# Reshaping a minibinder for a MarR family regulator

The target is a MarR family DNA-binding transcriptional regulator from Alphaproteobacteria: MGFDHATRRTYLDMMARISARWLRLFENDPDLYSTAYWDLLTTLWAAGGPMRKTEALAAMSAVKSPHTAGKYLDCAVARGYVQETGNPADARSKLVQLSPWLKQRLDAFFDDAVNDMVATADLVRDRRDDSEGEDAA

The starting binder has 86 residues: DEDNEEEDFKMSKEELIEKFKRKADKLEKVIDENAETAPEILIQRSRFILDLYKFLYEELKKSDKVKELLFTFLLYKRISIDIFEN

Computed backbone of the complex, before any changes:
């Protein structure tokens, strides 16, 4: 199924709003302008709780070096976005999870993103209904 | 050699506009050359990517929020390309 340019632009505009909202969570700090943080933080959010640190590092698919992925995770911990704890089931491994503060903010972020997606879908459907030759002008 | 996000964030506004305009021109030629013979899904995906390149360099001409626009483009490309590949 194909779409016209105006419909594709409507989708692009939605993504720009969602992206801007993401950056505002972090006060538009340019140091955080990396898709590595998107990968890391949304993966931790989706897990809904602690996960192994090695799995969180692997989630940053755009980062080629484990050393560089470690720097992004360390920055997130230092800024209070992510908490690192010992693993009660395996003392040699570490667990990571979102801070409760950031979890609450990401819950709200995704609620807003879902609402925007629904509104955008309604706009796209309305445009198609108009273009099917209905003379409701 | 290989595109990476870190290098793009070091580039000036003017360098990014030229880079993505060049990428758009090259992709448009590939689309035109293959429009009648390639599978339709591949052509649709390529036109979507072309729209992303054009979105980026046109918005860069209008705005001083270079890093925000670049982040938006990179995130959008990541999410949208995954959709096409599934």
């Amino acid at each position: 199924m194909g779409f016209d340019h105006a419909t594709r632009r409507t989708y692009l505009d939605m993504m720009a709003r969602i992206s801007a909202r993401w950056l505002r969570l972090f006060e538009n700090d340019p140091d955080l302008y990396s898709t590595a943080y998107w990968d890391l933080l949304t993966t931790l959010w989706a897990a809904g709780g602690p996960m192994r640190k090695t799995e969180a590092l692997a989630a940053m698919s755009a980062v080629k070096s484990p050393h560089t992925a470690g720097k992004y995770l360390d920055c997130a911990v230092a800024r209070g976005y992510v908490q690192e704890t010992g693993n009660p089931a395996d003392a040699r491994s570490k667990l990571v999870q979102l801070s409760p503060w950031l979890k609450q903010r990401l819950d709200a972020f995704f609620d807003d993103a879902v609402n925007d997606m629904v509104a955008t879908a309604d706009l796209v459907r309305d445009r198609r209904d108009d273009s099917e030759g209905e003379d409701a002008a | 050699d290989e595109d990476n996000e870190e290098e793009d964030f070091k580039m000036s506004k003017e360098e990014l506009i030229e880079k993505f305009k060049r990428k758009a021109d090259k992709l448009e030629k590939v689309i035109d050359e293959n429009a009648e013979t390639a599978p339709e899904i591949l052509i649709q995906r390529s036109r979507f990517i072309l729209d992303l390149y054009k979105f980026l360099y046109e918005e860069l001409k209008k705005s001083d929020k270079v890093k925000e626009l670049l982040f938006t483009f990179l995130l959008y490309k990541r999410i949208s390309i995954d959709i096409f590949e599934n």

The target's site combines a largely hydrophobic surface (Tyr11, Leu12, Met15, Trp22, Leu23, Tyr33, Trp38) with polar residues such as Arg8, Ser34, Thr35 and Asp39. The binder meets it with helices 1, 3 and 4. All structures and binding effects here are computed, not measured.

## E5M and E68L

Problem: Are E5M and E68L expected to increase affinity?

Solution: No, a decrease is expected, so the starting design remains the parent. Binder Glu5 hydrogen-bonds to target Ser34 and Thr35, while binder Glu68 rests against target Leu23. Methionine probably cannot replace those bonds, but the variant cannot be placed reliably, leaving its contacts unknown.

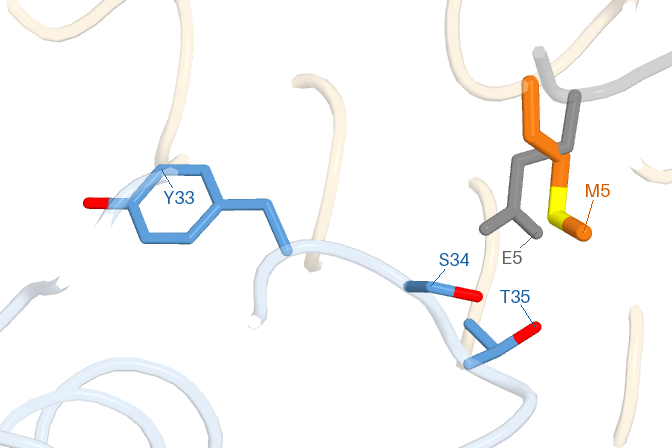
E5M beside target Tyr33, Ser34 and Thr35, with the old side chain gray, the new orange and the target blue. Dashes in these pictures mark polar contacts in a single prediction; a bond that most other predictions lack is treated as absent in the text.

## Y76T and I79F

Problem: Would dropping Y76T and I79F from the panel mean missing a better binder?

Solution: Yes, predicted binding improves, and this variant becomes the parent. On helix 4, Thr76 keeps target Met15 but gives up Tyr11 and Leu12, while position 79 switches from target Trp38 to Met15. Binder Phe48 gains target Arg8 and Leu12, so redistributing bulk may seat the helices better.

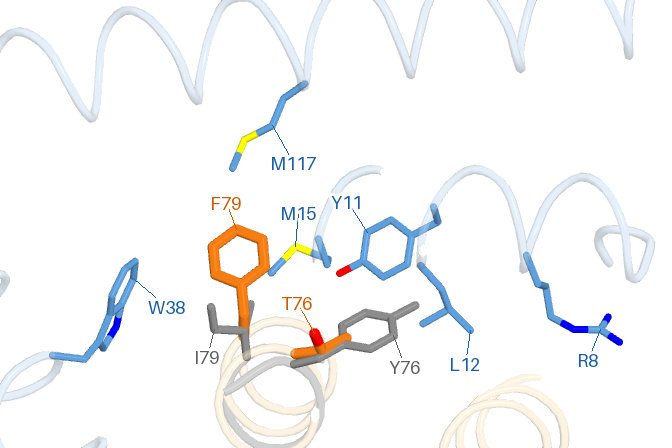
Y76T and I79F among target Tyr11, Leu12, Met15 and Trp38.

## Q44E and F79W

Problem: Following Q44E and F79W, how does binding compare with the parent's?

Solution: It is predicted to be comparable, and the parent stays. Trp79 adds target Trp38 to its Met15 contact, while Glu44 on helix 3 only grazes target Gly2, which glutamine lies against. The effects may be small or may cancel.

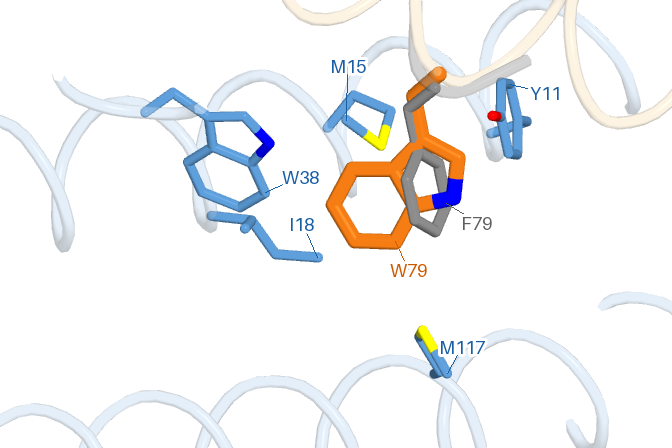
F79W near target Met15 and Trp38.

## E5K and F48Q

Problem: Should we expect E5K and F48Q to raise affinity?

Solution: No, it is expected to fall, and neither is kept. Lys5 loses the hydrogen bonds to target Thr35, and Gln48 on helix 3 loses the ring's contacts with target Arg8, Tyr11 and Leu12. Either the charge reversal or the lost hydrophobic surface could be responsible.

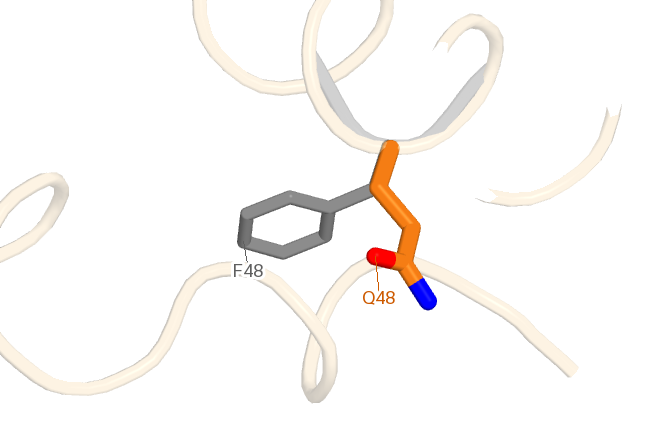
F48Q, with the old binder laid onto the new pose and no target residue close enough to draw.

## F9I and F71Q

Problem: If we skip F9I and F71Q, do we miss a better binder?

Solution: No, predicted binding declines, so both go. Ile9 on helix 1 loses target Tyr33. On helix 4, Phe71 spans target Trp22, Leu23, Tyr33, Ser34 and Thr35, whereas glutamine reaches only Leu23 and Tyr33. A polar amide probably covers this patch poorly, though its effect is not isolated.

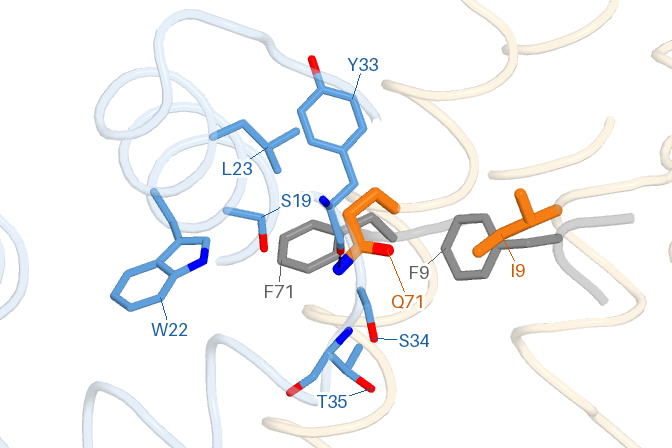
F71Q and F9I around target Trp22, Leu23 and Tyr33.

## K67N and R78H

Problem: With K67N and R78H, how does the variant compare?

Solution: Modelled binding is about the same, and the parent stays. On helix 4, Asn67 still touches target Tyr33. His78 trades arginine's salt bridge to target Asp39 for a hydrogen bond, and touches target Thr35 without bonding to it. The salt bridge appears replaceable.

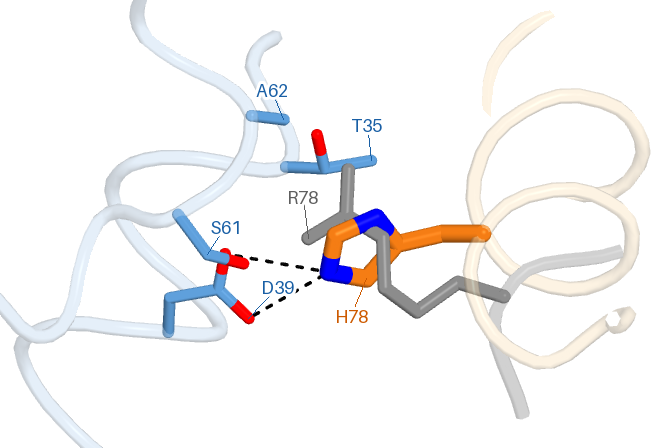
R78H beside target Thr35 and Asp39.

## S80T and I83F

Problem: Are S80T and I83F expected to strengthen binding?

Solution: Yes, a large increase is expected, and both enter the parent. On helix 4, Thr80 keeps serine's hydrogen bond to target Tyr11, and neither residue at 83 steadily touches the target. Binder Arg47, Phe48 and Leu52 gain target Arg8, Phe3 and Leu12, respectively. The added bulk may reposition helix 3, but local contacts do not explain the gain.

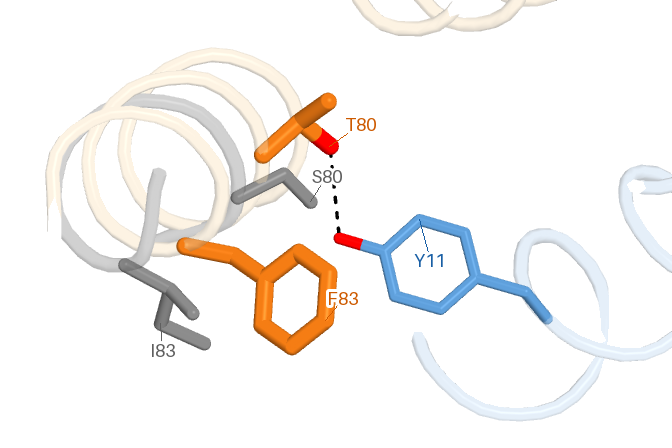
S80T and I83F with target Tyr11.

## F71G and T76S

Problem: Would leaving out F71G and T76S cost us a better binder?

Solution: No, computed binding weakens, and the parent stands. Without the ring, Gly71 merely brushes target Leu23 and Tyr33. Ser76 exchanges packing against target Tyr11 and Met15 for hydrogen bonds to Ser19, which apparently cannot make up for the lost nonpolar contact.

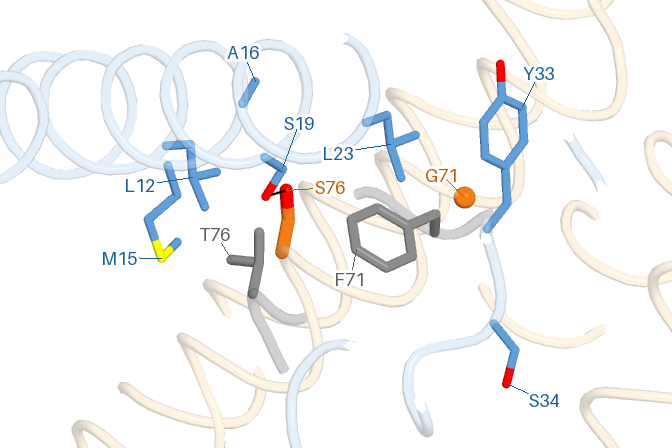
F71G and T76S near target Met15, Ser19, Leu23 and Tyr33.

## E5Q and F71L

Problem: After E5Q and F71L, how does binding compare with the parent's?

Solution: It is predicted to be far worse, so neither stays. Gln5 holds target Thr35 but loses Ser34, and Leu71 retains only target Leu23 from the ring's broad footprint. Hydrophobicity alone seems insufficient at 71, although losing the charge at 5 may contribute.

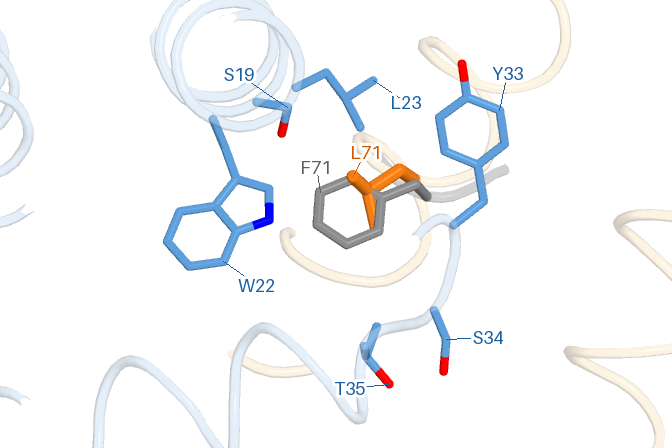
F71L facing target Trp22, Leu23, Tyr33 and Thr35.

## Q44S and R78S

Problem: Is higher affinity expected from Q44S and R78S?

Solution: No, essentially no change is expected, and the parent stays. Ser44 loses glutamine's hydrogen bond to the target Phe3 backbone, and Ser78 loses arginine's links to target Thr35 and Asp39. These polar contacts may contribute little, perhaps because water competes for them.

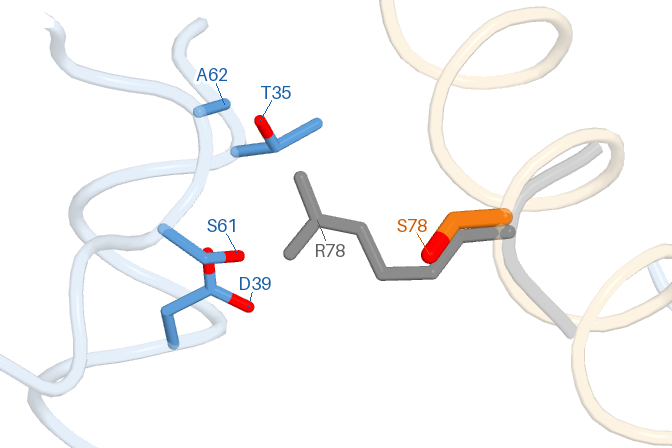
R78S near target Thr35 and Asp39.

## Q44F and E68I

Problem: Suppose we drop Q44F and E68I. Do we miss a better binder?

Solution: No, predicted binding declines sharply, and both go. Phe44 lies against target Met1 and Gly2 without the Phe3 backbone bond, while Ile68 on helix 4 keeps target Leu23. Since serine at 44 also loses that bond, bulk is a likelier culprit: binder Arg47 and Phe48 lose target Arg8 and Phe3, respectively. Removing the charge at 68 could also matter.

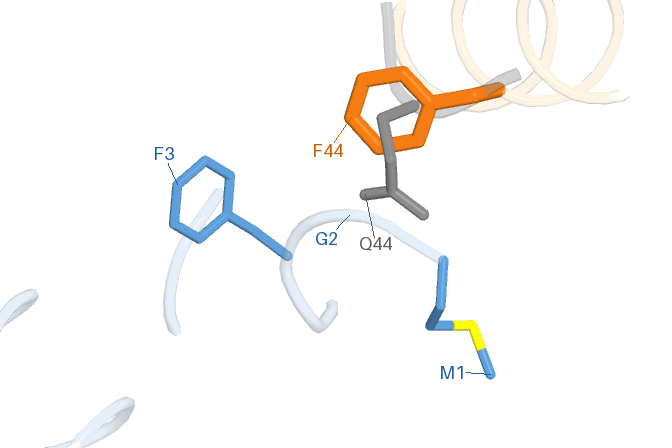
Q44F beside target Met1, Gly2 and Phe3.

## D51Q and R78W

Problem: How does the variant with D51Q and R78W compare?

Solution: It is modelled to bind far worse and is set aside. Gln51 on helix 3 still touches target Arg8 but loses the salt bridge to it and a hydrogen bond to target His5. Trp78 only skims target Trp38 and Asp39. Because histidine and serine seem tolerated at 78, suspicion falls on the lost aspartate or tryptophan's bulk.

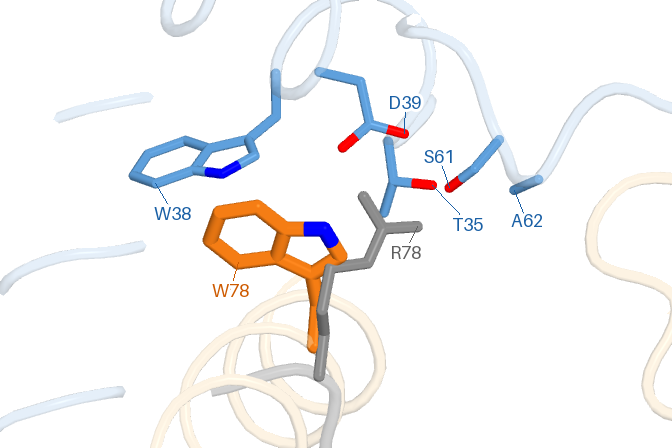
R78W near target Thr35, Trp38 and Asp39.

## R47D and T76G

Problem: Are R47D and T76G expected to increase affinity?

Solution: No, a large decrease is expected, and the parent stays. Asp47 on helix 3 loses target Arg8 despite its complementary charge, perhaps being too short. Gly76 scarcely reaches target Tyr11 and Met15, which threonine covers, and glycine may also loosen helix 4.

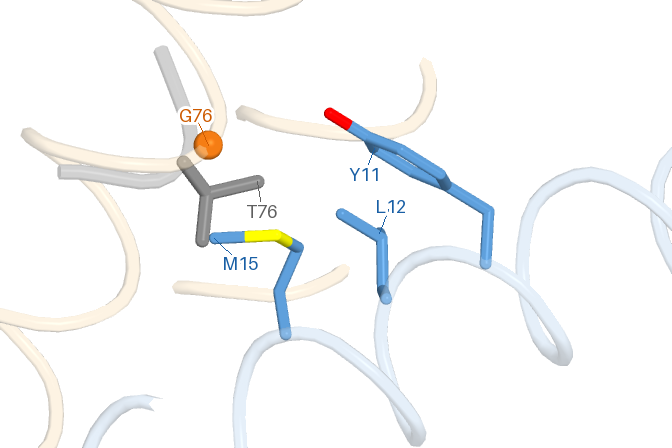
T76G opposite target Tyr11, Leu12 and Met15.

## F9L and K61E

Problem: Would omitting F9L and K61E mean missing a better binder?

Solution: Yes, predicted binding improves, and both join the parent. Leu9 releases target Tyr33, and position 61 on helix 3 has no stable target contact before or after. Binder Glu68, Phe71 and Leu74 gain target Tyr33, Trp38 and Thr35, respectively, suggesting an indirect benefit as helix 4 settles.

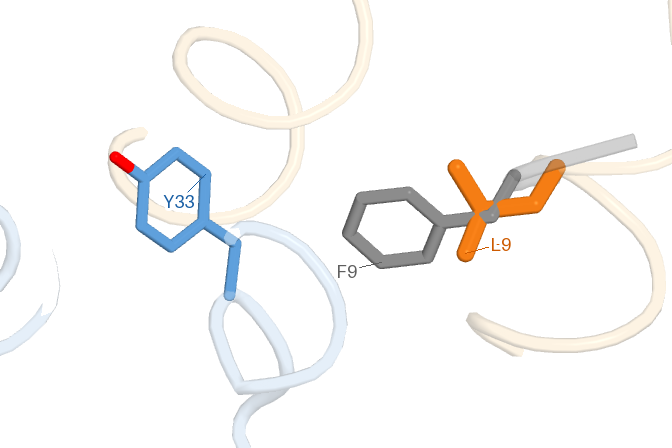
F9L near target Tyr33.

## E36K and F73Y

Problem: Following E36K and F73Y, how does binding compare?

Solution: It is predicted to be comparable, so the parent stays. Neither binder position, 36 in a loop or 73 on helix 4, steadily engages the target before or after replacement.

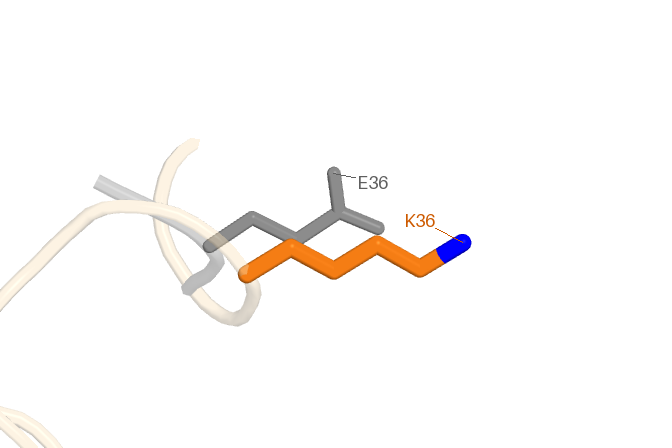
E36K, with no target residue close enough to draw.

## D51L and L75I

Problem: Should D51L and L75I be expected to raise affinity?

Solution: No, a decrease is expected, and neither is kept. Leu51 touches target His5, Arg8 and Leu12 but cannot form aspartate's salt bridge. Ile75 on helix 4 keeps target Trp38 and adds Thr35. Extra packing apparently fails to replace the charge pair, consistent with the D51Q variant.

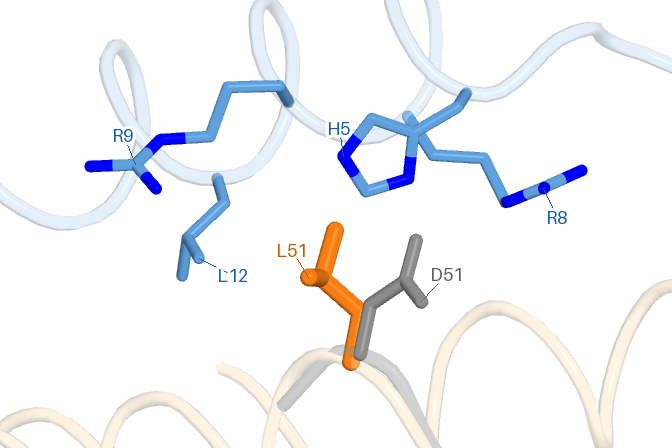
D51L among target His5, Arg8, Arg9 and Leu12.

## What this target wants

The best design carries F9L, K61E, Y76T, I79F, S80T and I83F, and is predicted to bind far better than the start, with a confidently modelled interface: DEDNEEEDLKMSKEELIEKFKRKADKLEKVIDENAETAPEILIQRSRFILDLYKFLYEELEKSDKVKELLFTFLLTKRFTIDFFEN

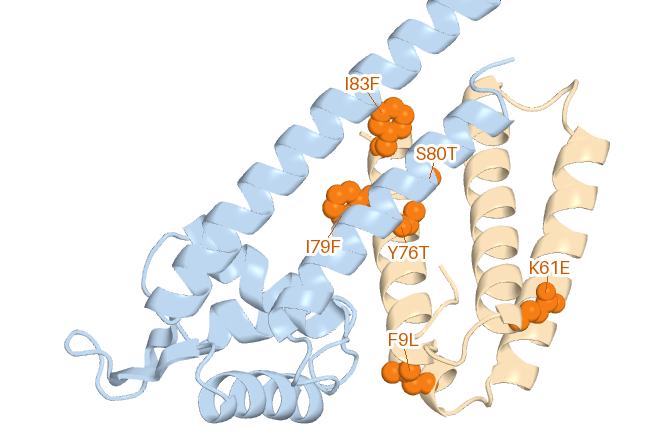
The final complex, with the target pale blue, the binder pale orange and the replaced side chains as orange spheres.

Because replacements come in pairs, each lesson about a single position is an inference. The predictions favor phenylalanine at binder position 71, spread across target Trp22, Leu23 and their neighbors, and at 48, against target Phe3, Arg8 and Tyr11. They also favor two binder acids: Glu5 for target Ser34 and Thr35, and Asp51 for target Arg8, which the long binder Arg47 also touches.

Around target Tyr11 and Met15, the preferred binder combination is compact Thr76, aromatic Phe79 and hydrogen-bonding Thr80. Binder Leu9, Glu61 and Phe83 accompany predicted gains without steady target contacts.

Binder positions 44 and 78 appear to accept smaller polar residues, but variants with large aromatics there fare badly. The predictions also disfavor glycine at 71 or 76, losing either ring at 48 or 71, and trading interface acids for hydrophobic side chains.